Side-chain substitutions in a minibinder against a plasmid stabilization protein

The target was a plasmid stabilization system protein, or possibly one domain of it, from a candidate bacterial phylum. Its site comprised loop residues, a helical proline and aromatic residues on strands. The starting design was a helical minibinder of 94 residues. All structures and effects on binding came from prediction, and are presumably reasonable estimates, but none was measured.

Target sequence: MKIVESHKFRKSFNSLDISVKRKTQKQFNLFLQNVFHPSLNTEKLEPKNKNIWSFRIDKNFRVIFTFTDKEKIYILDIGPHNIYKKIK

Starting binder sequence: QNFKTNSAYMDFVGKKALKIFKKAKKKVKLSKKLQKQILRAMAKALKELKEDKIWATPKQLFSLAVNIIKGKLSKKDRKQLMKFYKMFVKIANQ

Computed backbone of the complex, before any changes:
Amino acid sequence: MKIVESHKFRKSFNSLDISVKRKTQKQFNLFLQNVFHPSLNTEKLEPKNKNIWSFRIDKNFRVIFTFTDKEKIYILDIGPHNIYKKIK
Amino acid sequence: QNFKTNSAYMDFVGKKALKIFKKAKKKVKLSKKLQKQILRAMAKALKELKEDKIWATPKQLFSLAVNIIKGKLSKKDRKQLMKFYKMFVKIANQ
Repeated sequence: MKIVESHKFRKSFNSLDISVKRKTQKQFNLFLQNVFHPSLNTEKLEPKNKNIWSFRIDKNFRVIFTFTDKEKIYILDIGPHNIYKKIK
Repeated sequence: QNFKTNSAYMDFVGKKALKIFKKAKKKVKLSKKLQKQILRAMAKALKELKEDKIWATPKQLFSLAVNIIKGKLSKKDRKQLMKFYKMFVKIANQ
């Protein structure tokens, strides 16, 4: 499995508090083991035809991503739990 | 196995996940209600994986099912679900 990070994700991540950065690294370690690991609460977002998924960092932050093929995941952004409204 | 389509592959994975579920059920007791809830969640997970053409393993299919349902359960049922999940993963890794 290959993970590709968007420029927007890198910019958003770099602006986070250090505590959130540490939690993000912890959750990415679980993500690399199993994208659907129960601690991540990975779910497909509405509208389902956009093929956007999210996983949980903590109660406040989510990572959004998409499956680009059976071997690749493209990380779109990280931000507050309502970030999906900005992807439109 | 040589699968030509995601759908054929994921149907095979669904059958394997059900076999693992049945084995895990012998080792970790679940209420009949919780069993039905888990099975419905597995069916929904399978549909979602096919829609996005994700080539998931039986463990990944079950993990998505857990994500679908656990927020809808009581604290007691979530604890039992996670105990069952650990047994499922143990059997899947054999």

Initially, the binder's second helix and the following loop lay against the target's F36, K44, N51, W53, F67 and K70. The third helix ran along N34, F36, P38 and N41 and also touched W53, while the fourth reached P38. Each design was made from the running best and compared with it. All substitutions were in the binder.

The binder with M82->I was a weaker predicted hit than the running best, then the starting design. In the fourth helix, methionine had rested on the target's P38, which the shorter, branched isoleucine apparently could not reach steadily.

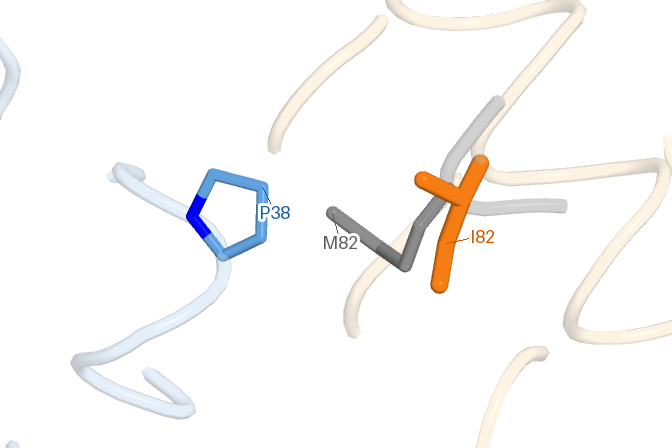
M82->I near the target's P38, with the old side chain gray, the new one orange and target residues blue. These views use one predicted model apiece and draw its polar contacts as dashes; the description keeps to bonds found in a majority of the models.

The A8->E and K70->Q variant was predicted to perform better and became the running best. Position 8, in the first helix, made no steady target contact either way. In the third helix, Q70 kept lysine's hydrogen bonds to the target's P38 backbone and N41. Both substitutions lowered the net charge, which might suit a lysine-rich target, but neither was tested alone.

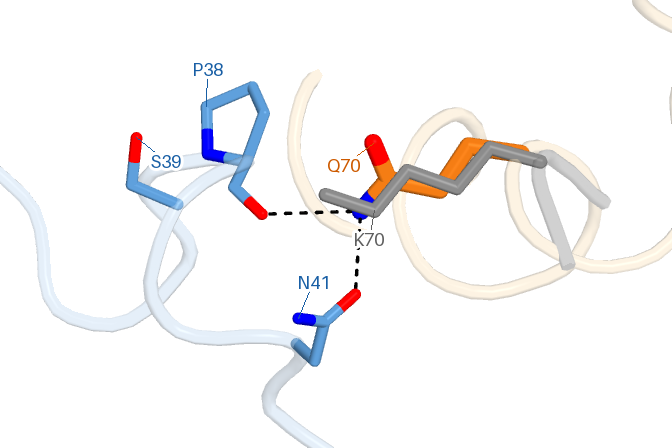
K70->Q beside the target's P38, S39 and N41.

Carrying S63->Q, the binder formed a far weaker modelled interaction than the running best. This third-helix serine had hydrogen-bonded to the target's N34 and packed against F36. The variant could not be placed reliably, perhaps because glutamine, although polar, needed more room.

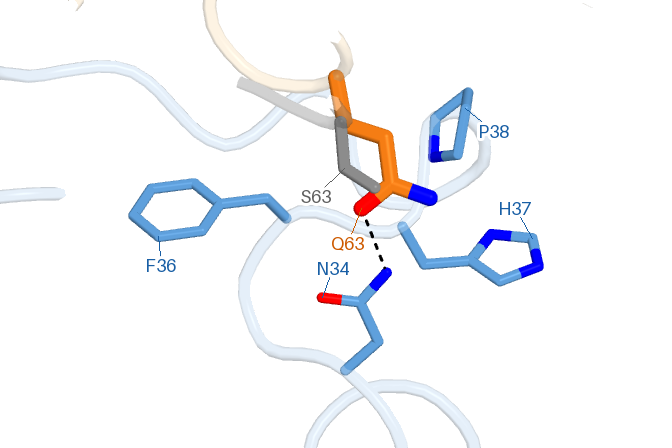
S63->Q with the target's N34, F36, H37 and P38.

The binder with E48->I was a stronger predicted hit and became the running best. From the second helix, glutamate had only grazed the target's K44, K48 and W53. Isoleucine settled against W53, and covering that aromatic ring with a nonpolar group plausibly outweighed a lost contact between binder D52 and target N51.

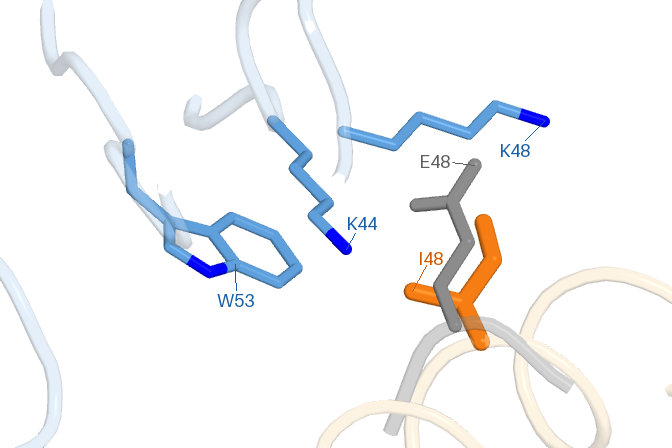
E48->I near the target's K44, K48 and W53.

The Y85->W variant was also predicted to perform better, and was carried forward. In the fourth helix, tyrosine had lain against the target's P38. Tryptophan reached H37 as well, its broader ring system probably covering more of this surface.

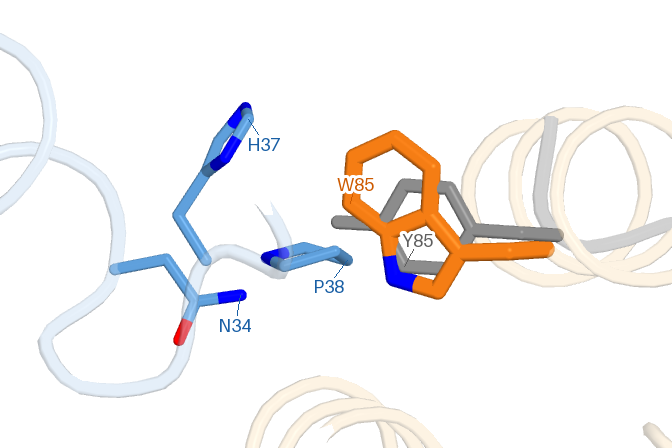
Y85->W with the target's N34, H37 and P38.

With V89->A, the modelled interaction roughly matched that of the running best, which was retained. Neither residue at this fourth-helix position steadily touched the target.

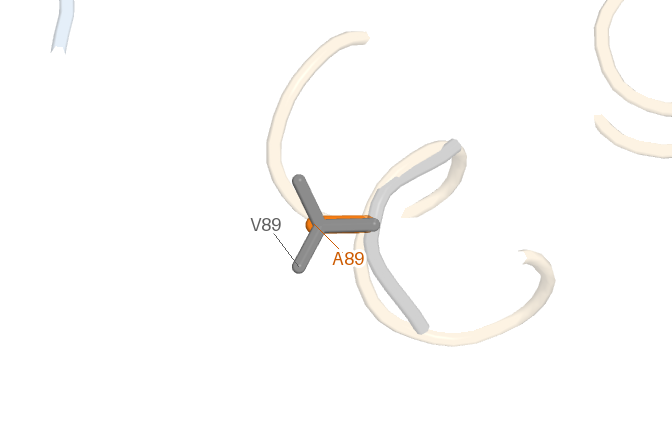
V89->A, with no target residue close enough to be drawn.

The binder with L64->M was a weaker predicted hit. Like leucine, methionine packed from the third helix against the target's F36 and W53, but binder D52 lost its hydrogen bond to W53. The more flexible side chain may have supported that arrangement less well.

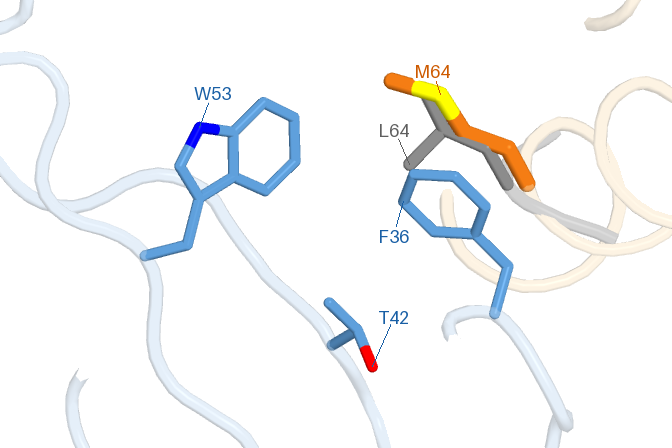
L64->M among the target's F36, T42 and W53.

The S63->F variant was expected to perform far worse than the running best. Phenylalanine touched the target's N34, F36, H37 and P38, and the binder's K59 gained a backbone hydrogen bond to N34. However, serine's hydrogen bond disappeared, as did that from binder D52 to W53, and binder L64 and N67 stopped packing on W53 and N41, respectively. The ring seemed to make local contacts by displacing the wider interface.

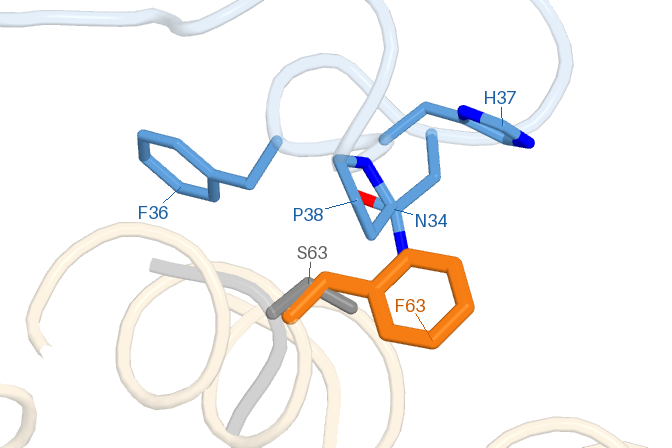
S63->F with the target's N34, F36, H37 and P38.

Carrying L64->F, the binder formed a predicted interaction about as strong as that of the running best, and was not adopted. Phenylalanine preserved the packing against the target's F36 and W53, suggesting that this position had room for an aromatic ring but gained little from it.

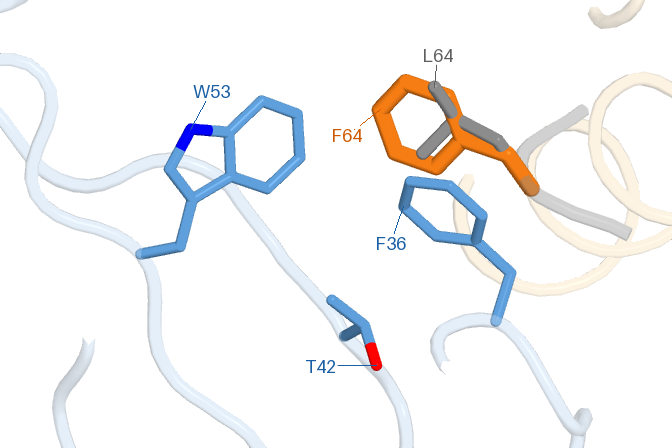
L64->F among the target's F36, T42 and W53.

The binder with S63->L was a far weaker predicted hit and had no dependable binding orientation. Leucine added bulk beside the target's F36 and could not replace serine's hydrogen bond to N34.

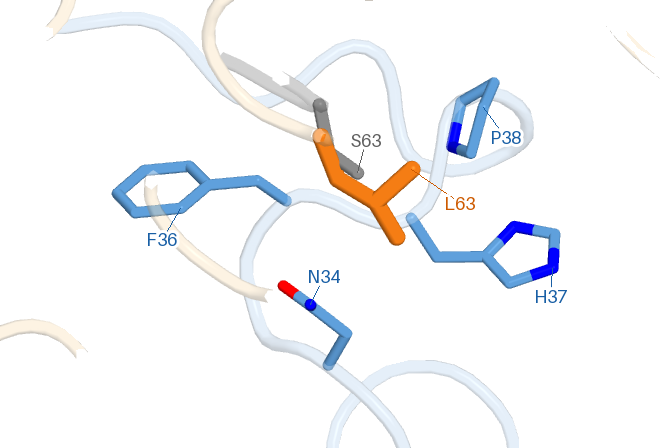
S63->L with the target's N34, F36, H37 and P38.

The K25->I and K59->E variant was predicted to perform on par with the running best, and neither substitution was kept. Position 25, in the first helix, stayed clear of the target. In the third helix, E59 hydrogen-bonded to the target's N34, which lysine had only brushed. An exposed hydrogen bond competes with water and may add little.

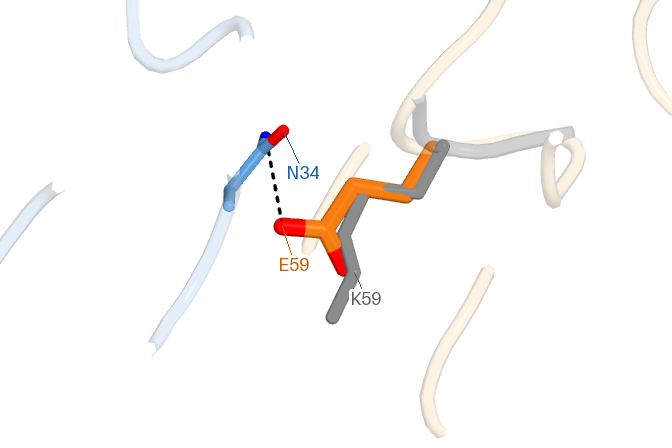
K59->E beside the target's N34.

With S63->I, the modelled interaction was far weaker, and the binder's placement was uncertain. Branched close to the backbone and lacking a hydroxyl, isoleucine probably fitted poorly where serine had met the target's N34 and F36.

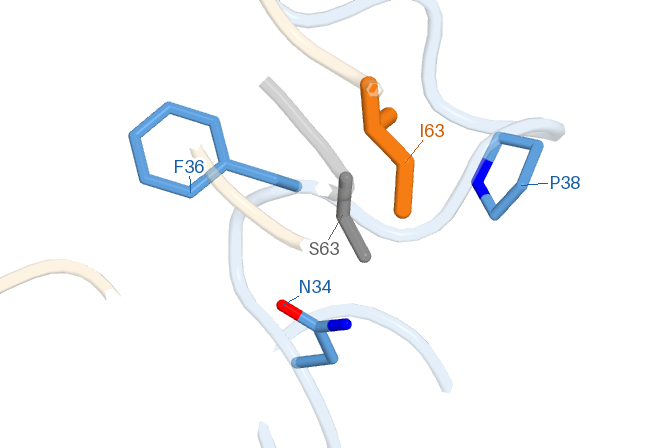
S63->I near the target's N34, F36 and P38.

The binder with L49->Y and W85->Q was a far weaker predicted hit. Its second-helix L49 had packed against the target's F36, and its W85 against H37 and P38. No reliable arrangement emerged, so crowding by tyrosine could not be distinguished from loss of the tryptophan ring.

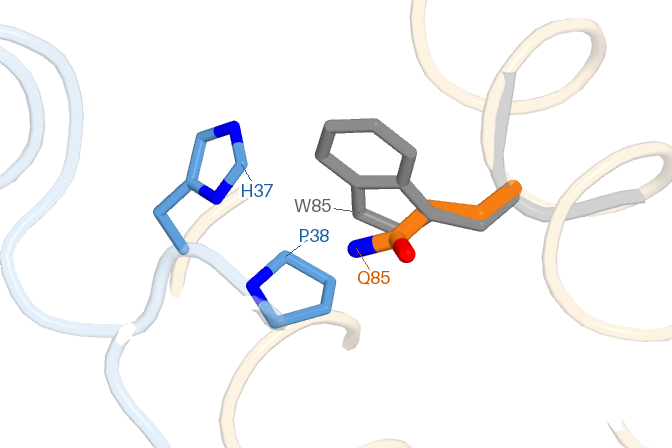
W85->Q near the target's H37 and P38, with the variant laid onto the earlier design's pose.

The D52->S and N67->F variant was expected to perform far worse. In the second helix, D52 had formed a salt bridge with the target's K44 and a hydrogen bond to W53. In the third, N67 had hydrogen-bonded to the target's F36 backbone and N41. Serine lacks the charge and phenylalanine the amide for those roles, but the complex was too uncertain to apportion the loss.

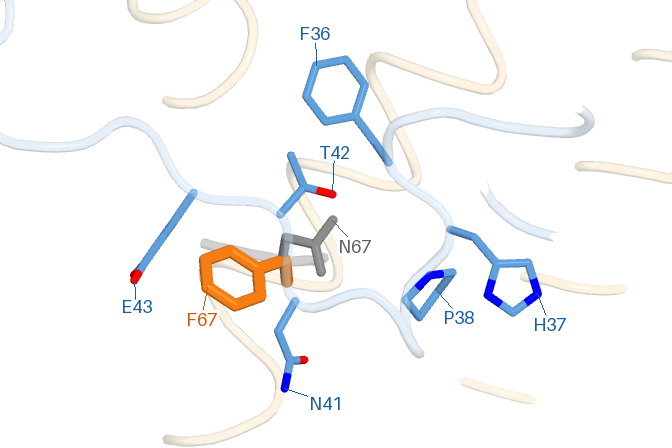
N67->F with the target's F36, H37, P38, N41, T42 and E43.

Carrying W85->V, the binder formed a far weaker predicted interaction. Valine gave up tryptophan's contacts with the target's H37 and P38, and binder M82 also left P38. A large side chain here appeared to hold the fourth helix against the target.

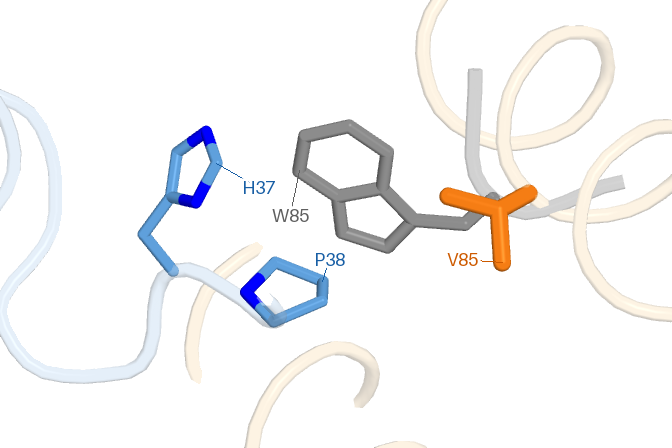
W85->V near the target's H37 and P38.

The binder with Q60->L and W85->M was a far weaker predicted hit. In the third helix, L60 kept glutamine's contact with the target's F36 and added N34, while M85 kept P38 but lost H37. Binder D52 lost its hydrogen bond to W53, and binder L64 and N67 their respective packing on W53 and N41. Either substitution, or both, could have been responsible.

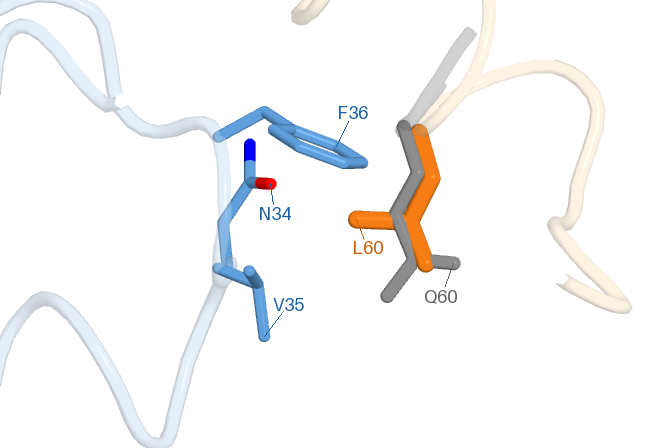
Q60->L beside the target's N34, V35 and F36.

The D52->L variant was predicted to perform far worse. Leucine packed against the target's W53 but offered neither the salt bridge to K44 nor the hydrogen bond to W53. Nonpolar contact apparently could not replace the carboxylate.

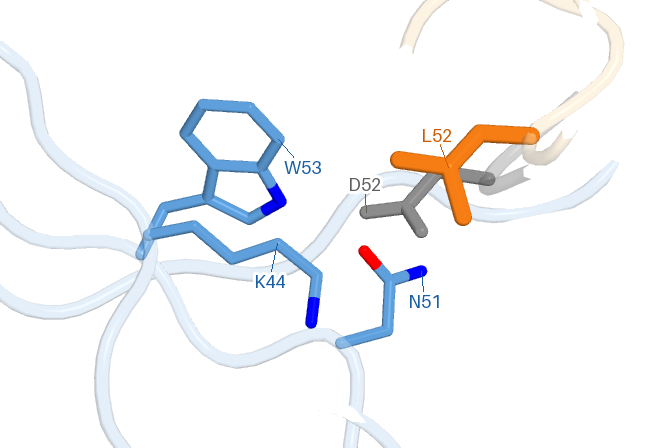
D52->L near the target's K44, N51 and W53.

With S63->A, the modelled interaction was weaker, though the loss was milder than with larger residues. Alanine still touched the target's F36 but could not hydrogen-bond to N34. The binder's K59 gained a backbone hydrogen bond to N34, while its D52 lost the hydrogen bond to W53 and its L64 the packing there. Serine's small size and its hydroxyl both seemed to matter.

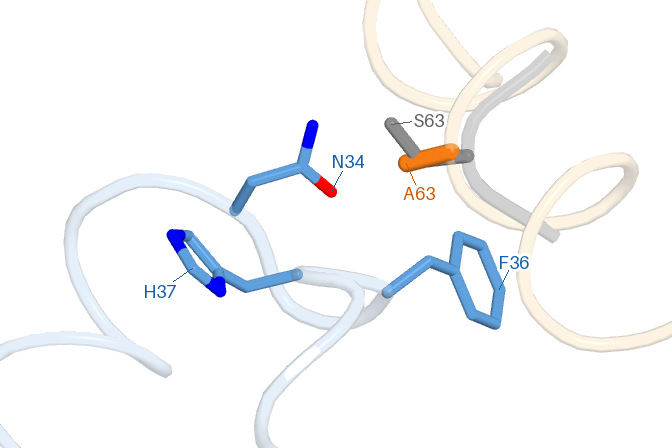
S63->A with the target's N34, F36 and H37.

The best design overall carried A8->E, E48->I, K70->Q and Y85->W. It had a confidently modelled interface and was predicted to bind far better than the starting design.

Final binder sequence: QNFKTNSEYMDFVGKKALKIFKKAKKKVKLSKKLQKQILRAMAKALKILKEDKIWATPKQLFSLAVNIIQGKLSKKDRKQLMKFWKMFVKIANQ

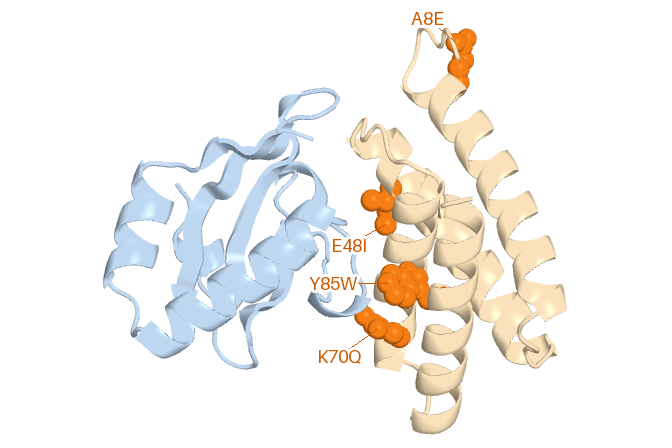
The whole final complex, with the target pale blue, the binder pale orange and side chains that differ from the start as orange spheres.

Against this target, the predictions favored nonpolar cover over exposed rings, combined with closely fitted polar contacts. On the binder, this meant isoleucine at 48 against the target's W53, leucine or phenylalanine at 64 against F36 and W53, methionine at 82 against P38, and tryptophan at 85 across H37 and P38. The favored polar residues were aspartate at 52, for the target's K44 and W53, and a small hydrogen-bonding serine at 63, for N34. Binder L49, Q60, N67 and Q70 also contributed contacts, but these positions were altered only in pairs, so their individual needs remained uncertain.

The predictions argued against bulk or loss of the hydroxyl at 63, loss of the carboxylate at 52, shorter branched residues at 82 or 85, and methionine at 64. Additional local contacts were not in themselves favored, particularly when the binder's contacts with the target's W53 were lost along the way.